Fitting a helical minibinder to a DinB family protein

A site that mixes aromatic rings, charged side chains and exposed loop backbone poses a chemical problem: a binder has to cover the oily parts without leaving polar groups buried and unpaired. Here the site belonged to a DinB family protein from Ktedonobacterales, and the binder was an 86-residue design with three helices. All structures and binding outcomes were computed, and none was measured.

Target sequence: MDTRTFFLLQYDVALTMSDELILAAQSDEQLRYAPSENQHSLAWLLWHSARWEDIAATMLQQNTYQVFEQDGWFDRLGVERHDIGMFMGAEACRAFNLRINLPALRLYRTDVEQRTRLTVDALRDEDLDEWVSAQHFRQVLETGVIGEQSAPWLERFLANRPKAWWLSSIIWHQTAYVLGEAASLRRQAGQPQHVLPEWPF

Starting binder: MSRDYTPEERAAADRLRERLQREADQLASEIAEAPDFDPDDEEIESLFAQLFMASVSSSAKDLDEVIAGYEDLVEKLRAYKARAAA

Here is the predicted structure of the unmutated complex.
């Protein structure tokens, strides 16, 4: 089994779990729900996950752009953010949950997923050990993805990550963080837990 | 399921959290800008990953837990910086 096939099997499992744990039978009100002012909603988790995946997949290519930078996604998503949602205070969380355009978010996620699959299908094994070029990395950061509160430490941390790290981050960020947070939010809302996914293999 | 904060108590706690976030950010940046900075240092990778995850996390059930987490990160970053200076 090659690296691309192995990644896509895990990616499909992660997406299936996301659909069943986050999206299943969720009304717009449930997606916007946050238990407290300092917590993110399910909608925020979907947005954050898609923004991270978009950035990570962009780091795997040369001379390309985020899905976010095309087709007016800044305006369509409705939250006036270029970043991934770092250091959000209570007021920012409330504003996000109120303003996020949920139909647009679902379409954005779909476009990001399609681009991830195309990007992975084009990868070669030798690409994974390469660093992101300094010029390409800087171009991505200049779009504001790590926000105004980011400091030199975060830029240097991210610049020192090979393409293999960016690729693998799509899986473990989705599974280890986003799905865990989503399960917690659903529990705090009193929602049903645990629908086992159908495994793609 | 947060603690029952008054609006004034919540505002004060949010200001403390923001202050701790800025302090952690400054300490991490000072470490990263040092001439002997080693991006492959396992402790650095761990501390920076923890700070990154704290910046996006909302898994804490109340603001006291978030603040305690940042206090712990600030303490660890200070200790690392002090050892690196020795």
């Amino acid at each position: 089994m090659d690296t691309r096939t192995f990644f896509l099997l895990q990616y499909d499992v992660a997406l299936t779990m996301s659909d069943e744990l986050i999206l299943a039978a969720q009304s717009d009100e449930q997606l916007r729900y946050a238990p407290s002012e300092n917590q993110h909603s399910l909608a925020w988790l979907l947005w954050h996950s898609a923004r991270w995946e978009d950035i990570a997949a962009t780091m795997l290519q040369q001379n390309t752009y985020q899905v976010f930078e095309q087709d007016g996604w800044f305006d369509r998503l409705g939250v006036e953010r270029h970043d991934i949602g770092m250091f959000m205070g209570a007021e920012a969380c409330r504003a996000f949950n109120l303003r996020i355009n949920l139909p647009a978010l679902r379409l954005y996620r779909t476009d990001v997923e399609q681009r991830t699959r195309l990007t992975v299908d084009a990868l070669r094994d030798e690409d994974l050990d390469e660093w992101v070029s300094a010029q390409h990395f800087r171009q991505v950061l200049e779009t504001g993805v790590i926000g105004e509160q980011s400091a030199p430490w975060l830029e240097r941390f991210l610049a020192n990550r090979p393409k293999a790290w960016w690729l693998s981050s799509i899986i473990w960020h989705q599974t280890a963080y986003v799905l865990g947070e989503a399960a917690s939010l659903r529990r705090q809302a009193g929602q049903p837990q645990h629908v086992l996914p159908e495994w793609p293999f | 399921m947060s603690r029952d904060y008054t609006p004034e108590e919540r505002a004060a706690a949010d200001r403390l959290r923001e202050r701790l976030q800025r302090e952690a950010d400054q300490l991490a940046s000072e470490i990263a800008e040092a001439p002997d900075f080693d991006p492959d240092d396992e402790e650095i990778e761990s501390l920076f990953a923890q700070l990154f995850m704290a910046s996006v996390s909302s898994s804490a059930k109340d603001l006291d837990e978030v603040i305690a987490g940042y206090e712990d990160l600030v303490e660890k970053l200070r200790a690392y910086k002090a050892r690196a200076a020795a």

The first mutant, S to T at binder position 57, was predicted to bind about as tightly as the start, which remained the running best. This loop serine grazed target H40, Y177 and E181, whereas threonine grazed only Y177. The added methyl group seemed to find little to do.

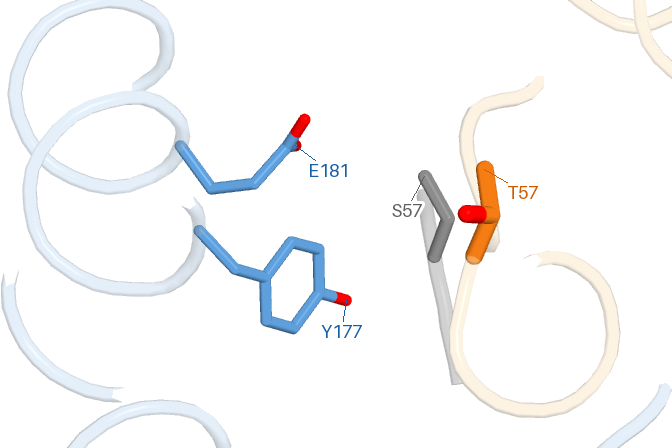
S to T at position 57 near target Y177 and E181, with the old side chain gray, the new one orange and target residues blue. Here and below, any dashes link polar atoms that lie close in one sampled model; the text follows the consensus of the predictions, so the two can differ.

Q to M at position 21 was favored by the calculation and became the running best. Both side chains reached from helix 1 to target F87, but nonpolar methionine probably suited the ring better than an amide did. Along the same helix, binder E18, D25 and A32 gained contacts with target G89, F87 and P152, respectively, although binder Y70 eased away from F87 and V56 lost a backbone hydrogen bond to target H40.

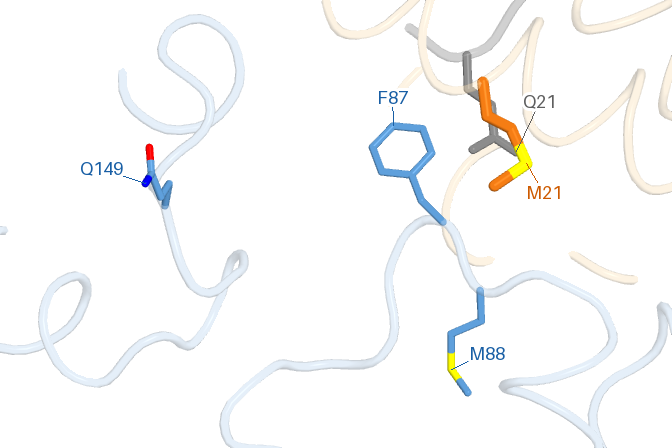
Q to M at position 21, with target F87, M88 and Q149.

With F to R at position 48, predicted binding was much weaker. The helix 2 phenylalanine had rested against target W153 and F157. Arginine still reached both, but placed its positive charge near target R156, and binder D25 lost its hydrogen bond to W153. Repulsion probably compounded the loss of the ring.

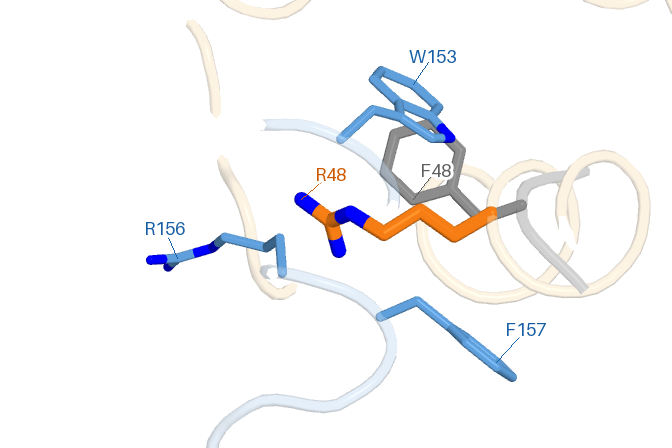
F to R at position 48, with target W153, R156 and F157.

F to Y at position 48 left the prediction essentially unchanged, and phenylalanine stayed. Tyrosine lay against the same target rings, W153 and F157, suggesting that the hydroxyl was tolerated but added little.

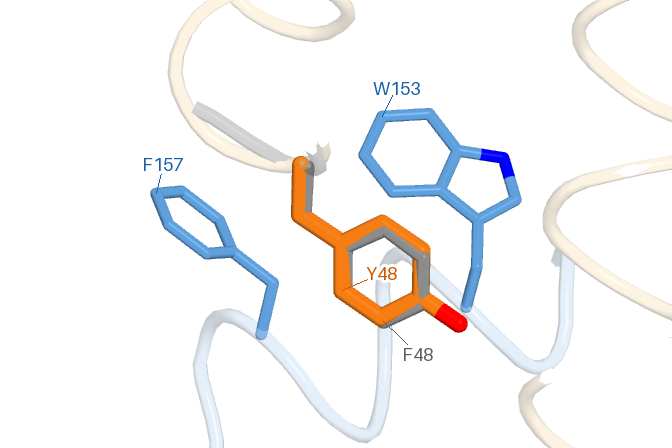
F to Y at position 48, with target W153 and F157.

The mutant with Y to W at position 70 was predicted to bind more tightly, so the running best now carried M21 and W70. From helix 3, tyrosine had only brushed target F87, while tryptophan settled against it. No other contacts changed, making the reach of the larger ring the likely explanation.

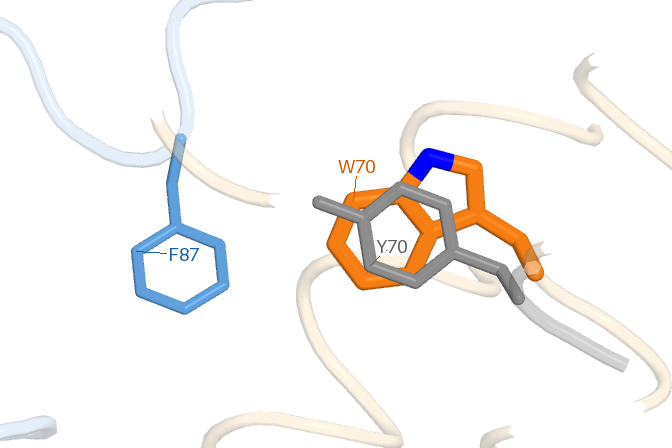
Y to W at position 70, with target F87.

F to Q at position 48 was disfavored by the calculation. Glutamine still touched target W153 and F157, but binder E45 lost contact with F157, as did binder L63 with target N38. Even without a charge, a polar side chain appeared to be a poor substitute for an aromatic face.

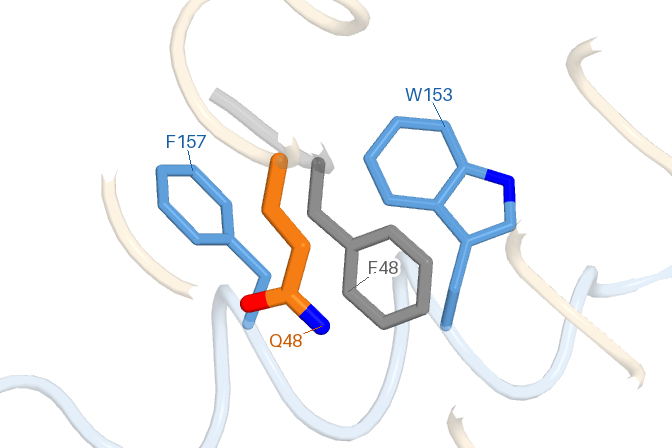
F to Q at position 48, with target W153 and F157.

Changing D to Y at position 25 weakened predicted binding. The helix 1 aspartate had hydrogen-bonded to target S150 and W153. Tyrosine touched both without those bonds and bonded instead to the backbone of target M86. The new arrangement apparently did not repay the loss of a compact, well-placed acceptor.

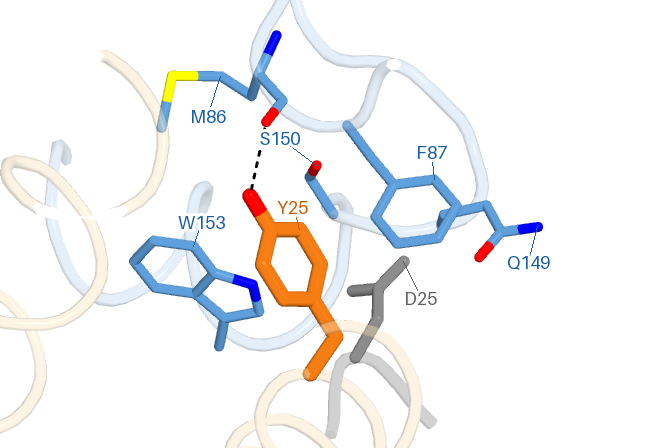
D to Y at position 25, with target M86, F87, Q149, S150 and W153.

A to I at position 32 gave a mutant expected to bind more weakly. Alanine, on helix 1, sat against target P152 and W153 while its backbone hydrogen-bonded to target R156. Isoleucine kept the packing but lost the bond, and binder S29 and E33 came away from P152. The branched side chain may have held the helix off the surface.

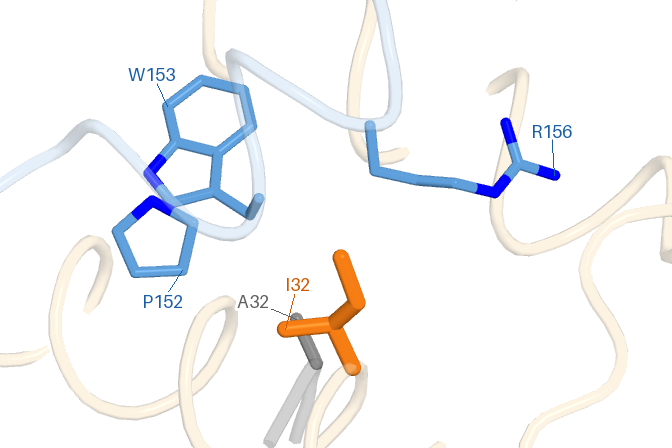
A to I at position 32, with target P152, W153 and R156.

The calculation disfavored S to R at position 59. The loop serine had hardly reached target E181, whereas arginine formed a salt bridge with it, and binder L63 lost contact with target N38. These contacts did not clearly explain the result, though the cost of desolvating and ordering an arginine can offset an ion pair.

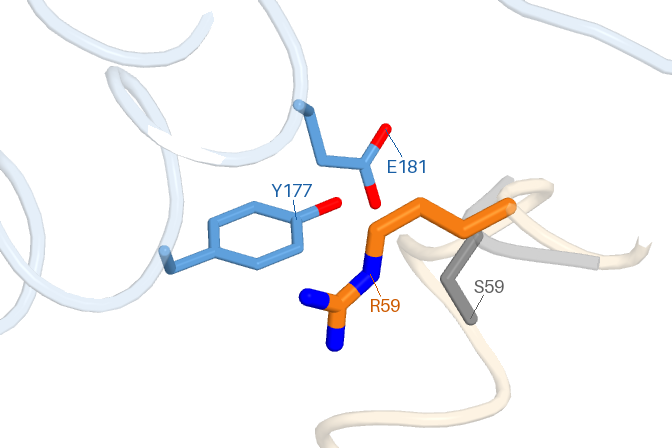
S to R at position 59, with target Y177 and E181.

For S to K at position 55, the prediction was weaker binding. This helix 2 serine lay against target M86 and F87, with a backbone-to-backbone hydrogen bond to F87. Lysine preserved that bond and added others to target Q149, but binder E18 lost its contacts with target G89 and A90, and binder D25 left F87. Accommodating the long side chain may have disturbed helix 1.

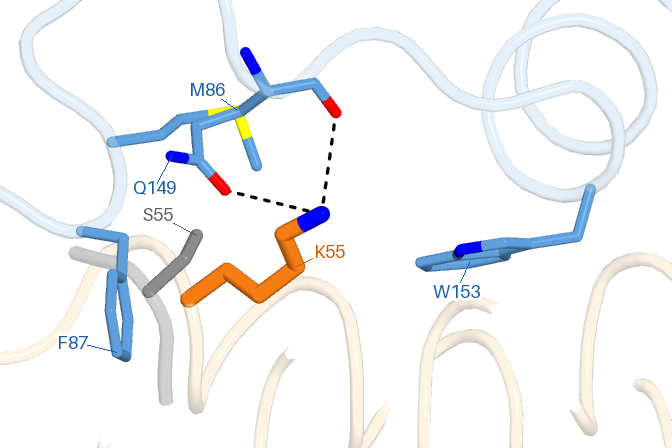
S to K at position 55, with target M86, F87, Q149 and W153.

S to V at position 29 made no appreciable difference to predicted binding and was not carried forward. Valine kept this helix 1 position against target P152 but gave up serine's hydrogen bond to the backbone of target Q149. Extra nonpolar surface may have balanced the loss.

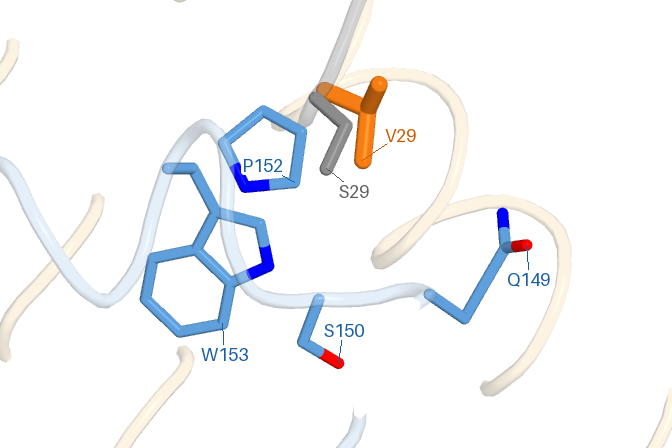
S to V at position 29, with target Q149, S150, P152 and W153.

A to F at position 32 lowered the predicted affinity. Phenylalanine touched target P152, W153 and R156, yet the backbone hydrogen bond to R156 disappeared, and binder S29 and E33 again separated from P152. The same losses with two differently shaped side chains suggested a shortage of room.

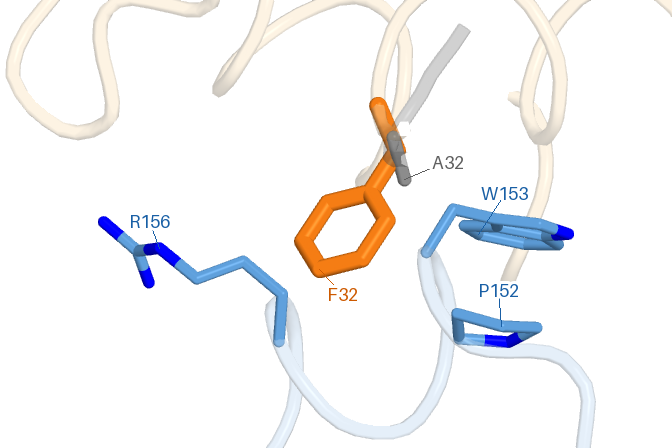
A to F at position 32, with target P152, W153 and R156.

F to D at position 48 was strongly disfavored by the calculation. Aspartate formed a salt bridge with target R156 and stayed beside W153 and F157, but the binder shifted, and its D25 and S29 lost contact with target F87 and P152, respectively. Since both signs of charge fared badly, replacing a ring with a charge beside these aromatics seemed the main problem.

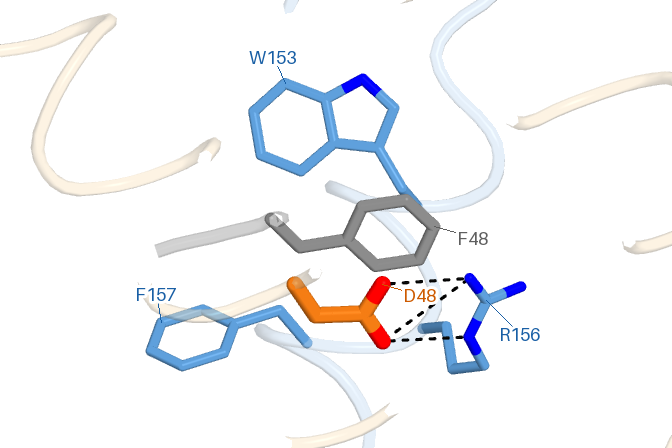
F to D at position 48, with target W153, R156 and F157.

The mutant with L to F at position 51 was predicted to bind far more weakly. Both side chains reached from helix 2 to target F87 and W153, but with phenylalanine, binder E18 lost its contacts with target G89 and A90. The rigid ring may have fitted poorly, although the contacts alone did not explain so large a penalty.

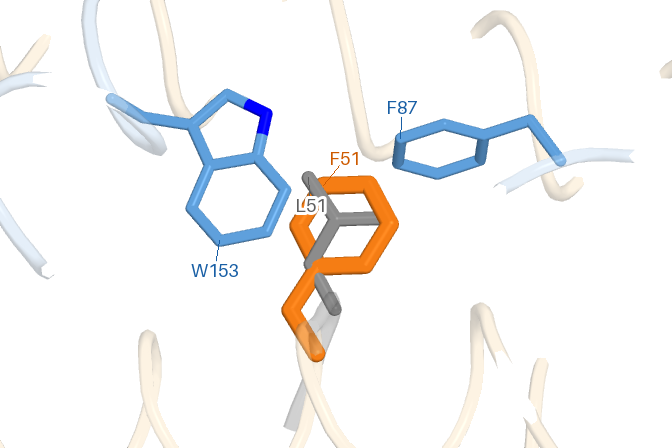
L to F at position 51, with target F87 and W153.

Mutating S to Y at position 55 weakened computed binding. Tyrosine added a contact with target W153 but lost the backbone hydrogen bond to F87, while binder L51 and F52 parted from target F87 and I84, respectively. Lysine had kept that bond and was also disfavored, so bulk was the likelier common cause.

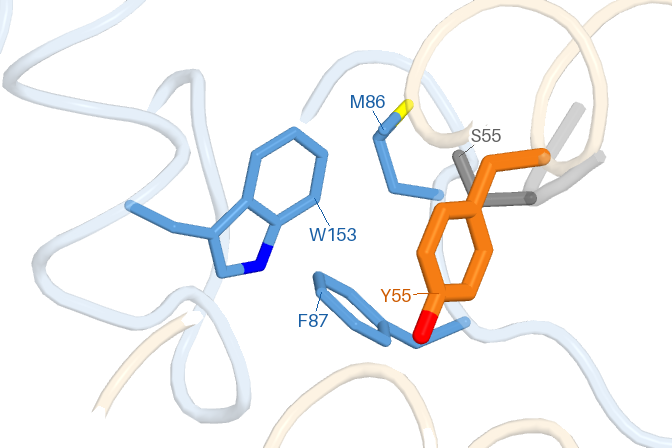
S to Y at position 55, with target M86, F87 and W153.

A to L at position 28 was disfavored by the calculation. Leucine, like alanine, met target W153 from helix 1, but the binder moved on the target, and its S29 and E33 lost contact with target P152. The larger side chain probably acted as a wedge, and new contacts elsewhere did not compensate.

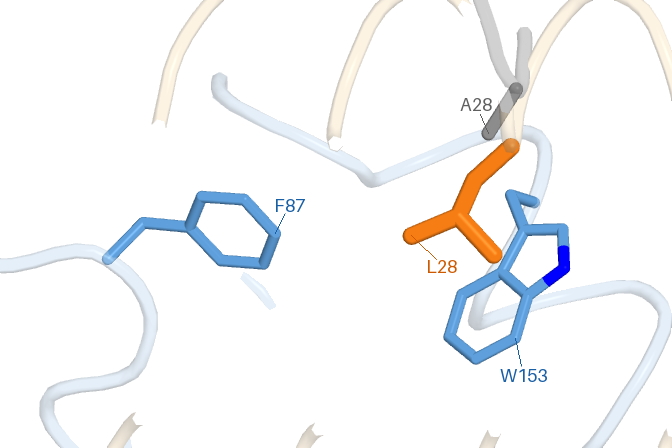
A to L at position 28, with target F87 and W153.

The best design overall combined Q to M at position 21 with Y to W at position 70. It was predicted to bind far more tightly than the start, and its interface was modelled with confidence.

Final binder: MSRDYTPEERAAADRLRERLMREADQLASEIAEAPDFDPDDEEIESLFAQLFMASVSSSAKDLDEVIAGWEDLVEKLRAYKARAAA

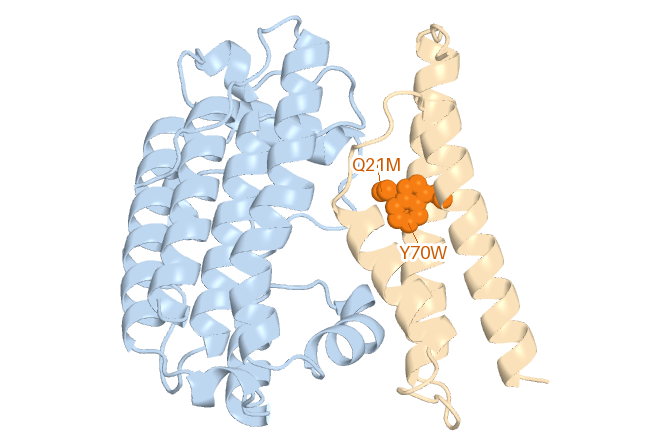
The final complex, with the target pale blue, the binder pale orange and the changed side chains, M21 and W70, as orange spheres.

Taken together, the predictions favored a close fit around target F87 and W153. On the binder, that meant methionine at 21 and tryptophan at 70 against F87, leucine at 51 touching both rings, and phenylalanine or tyrosine at 48 against W153 and F157. Aspartate at 25 supplied hydrogen bonds, while small residues at 28, 32 and 55 appeared to let the helices lie close to the target. Binder F52 and V56 also made broad nonpolar contacts, though neither was varied. The calculations argued against charge or an amide at 48, aromatic replacements at 25 and 51, arginine at 59, and added bulk at 28, 32 or 55, even where the new side chain brought a salt bridge or hydrogen bond of its own.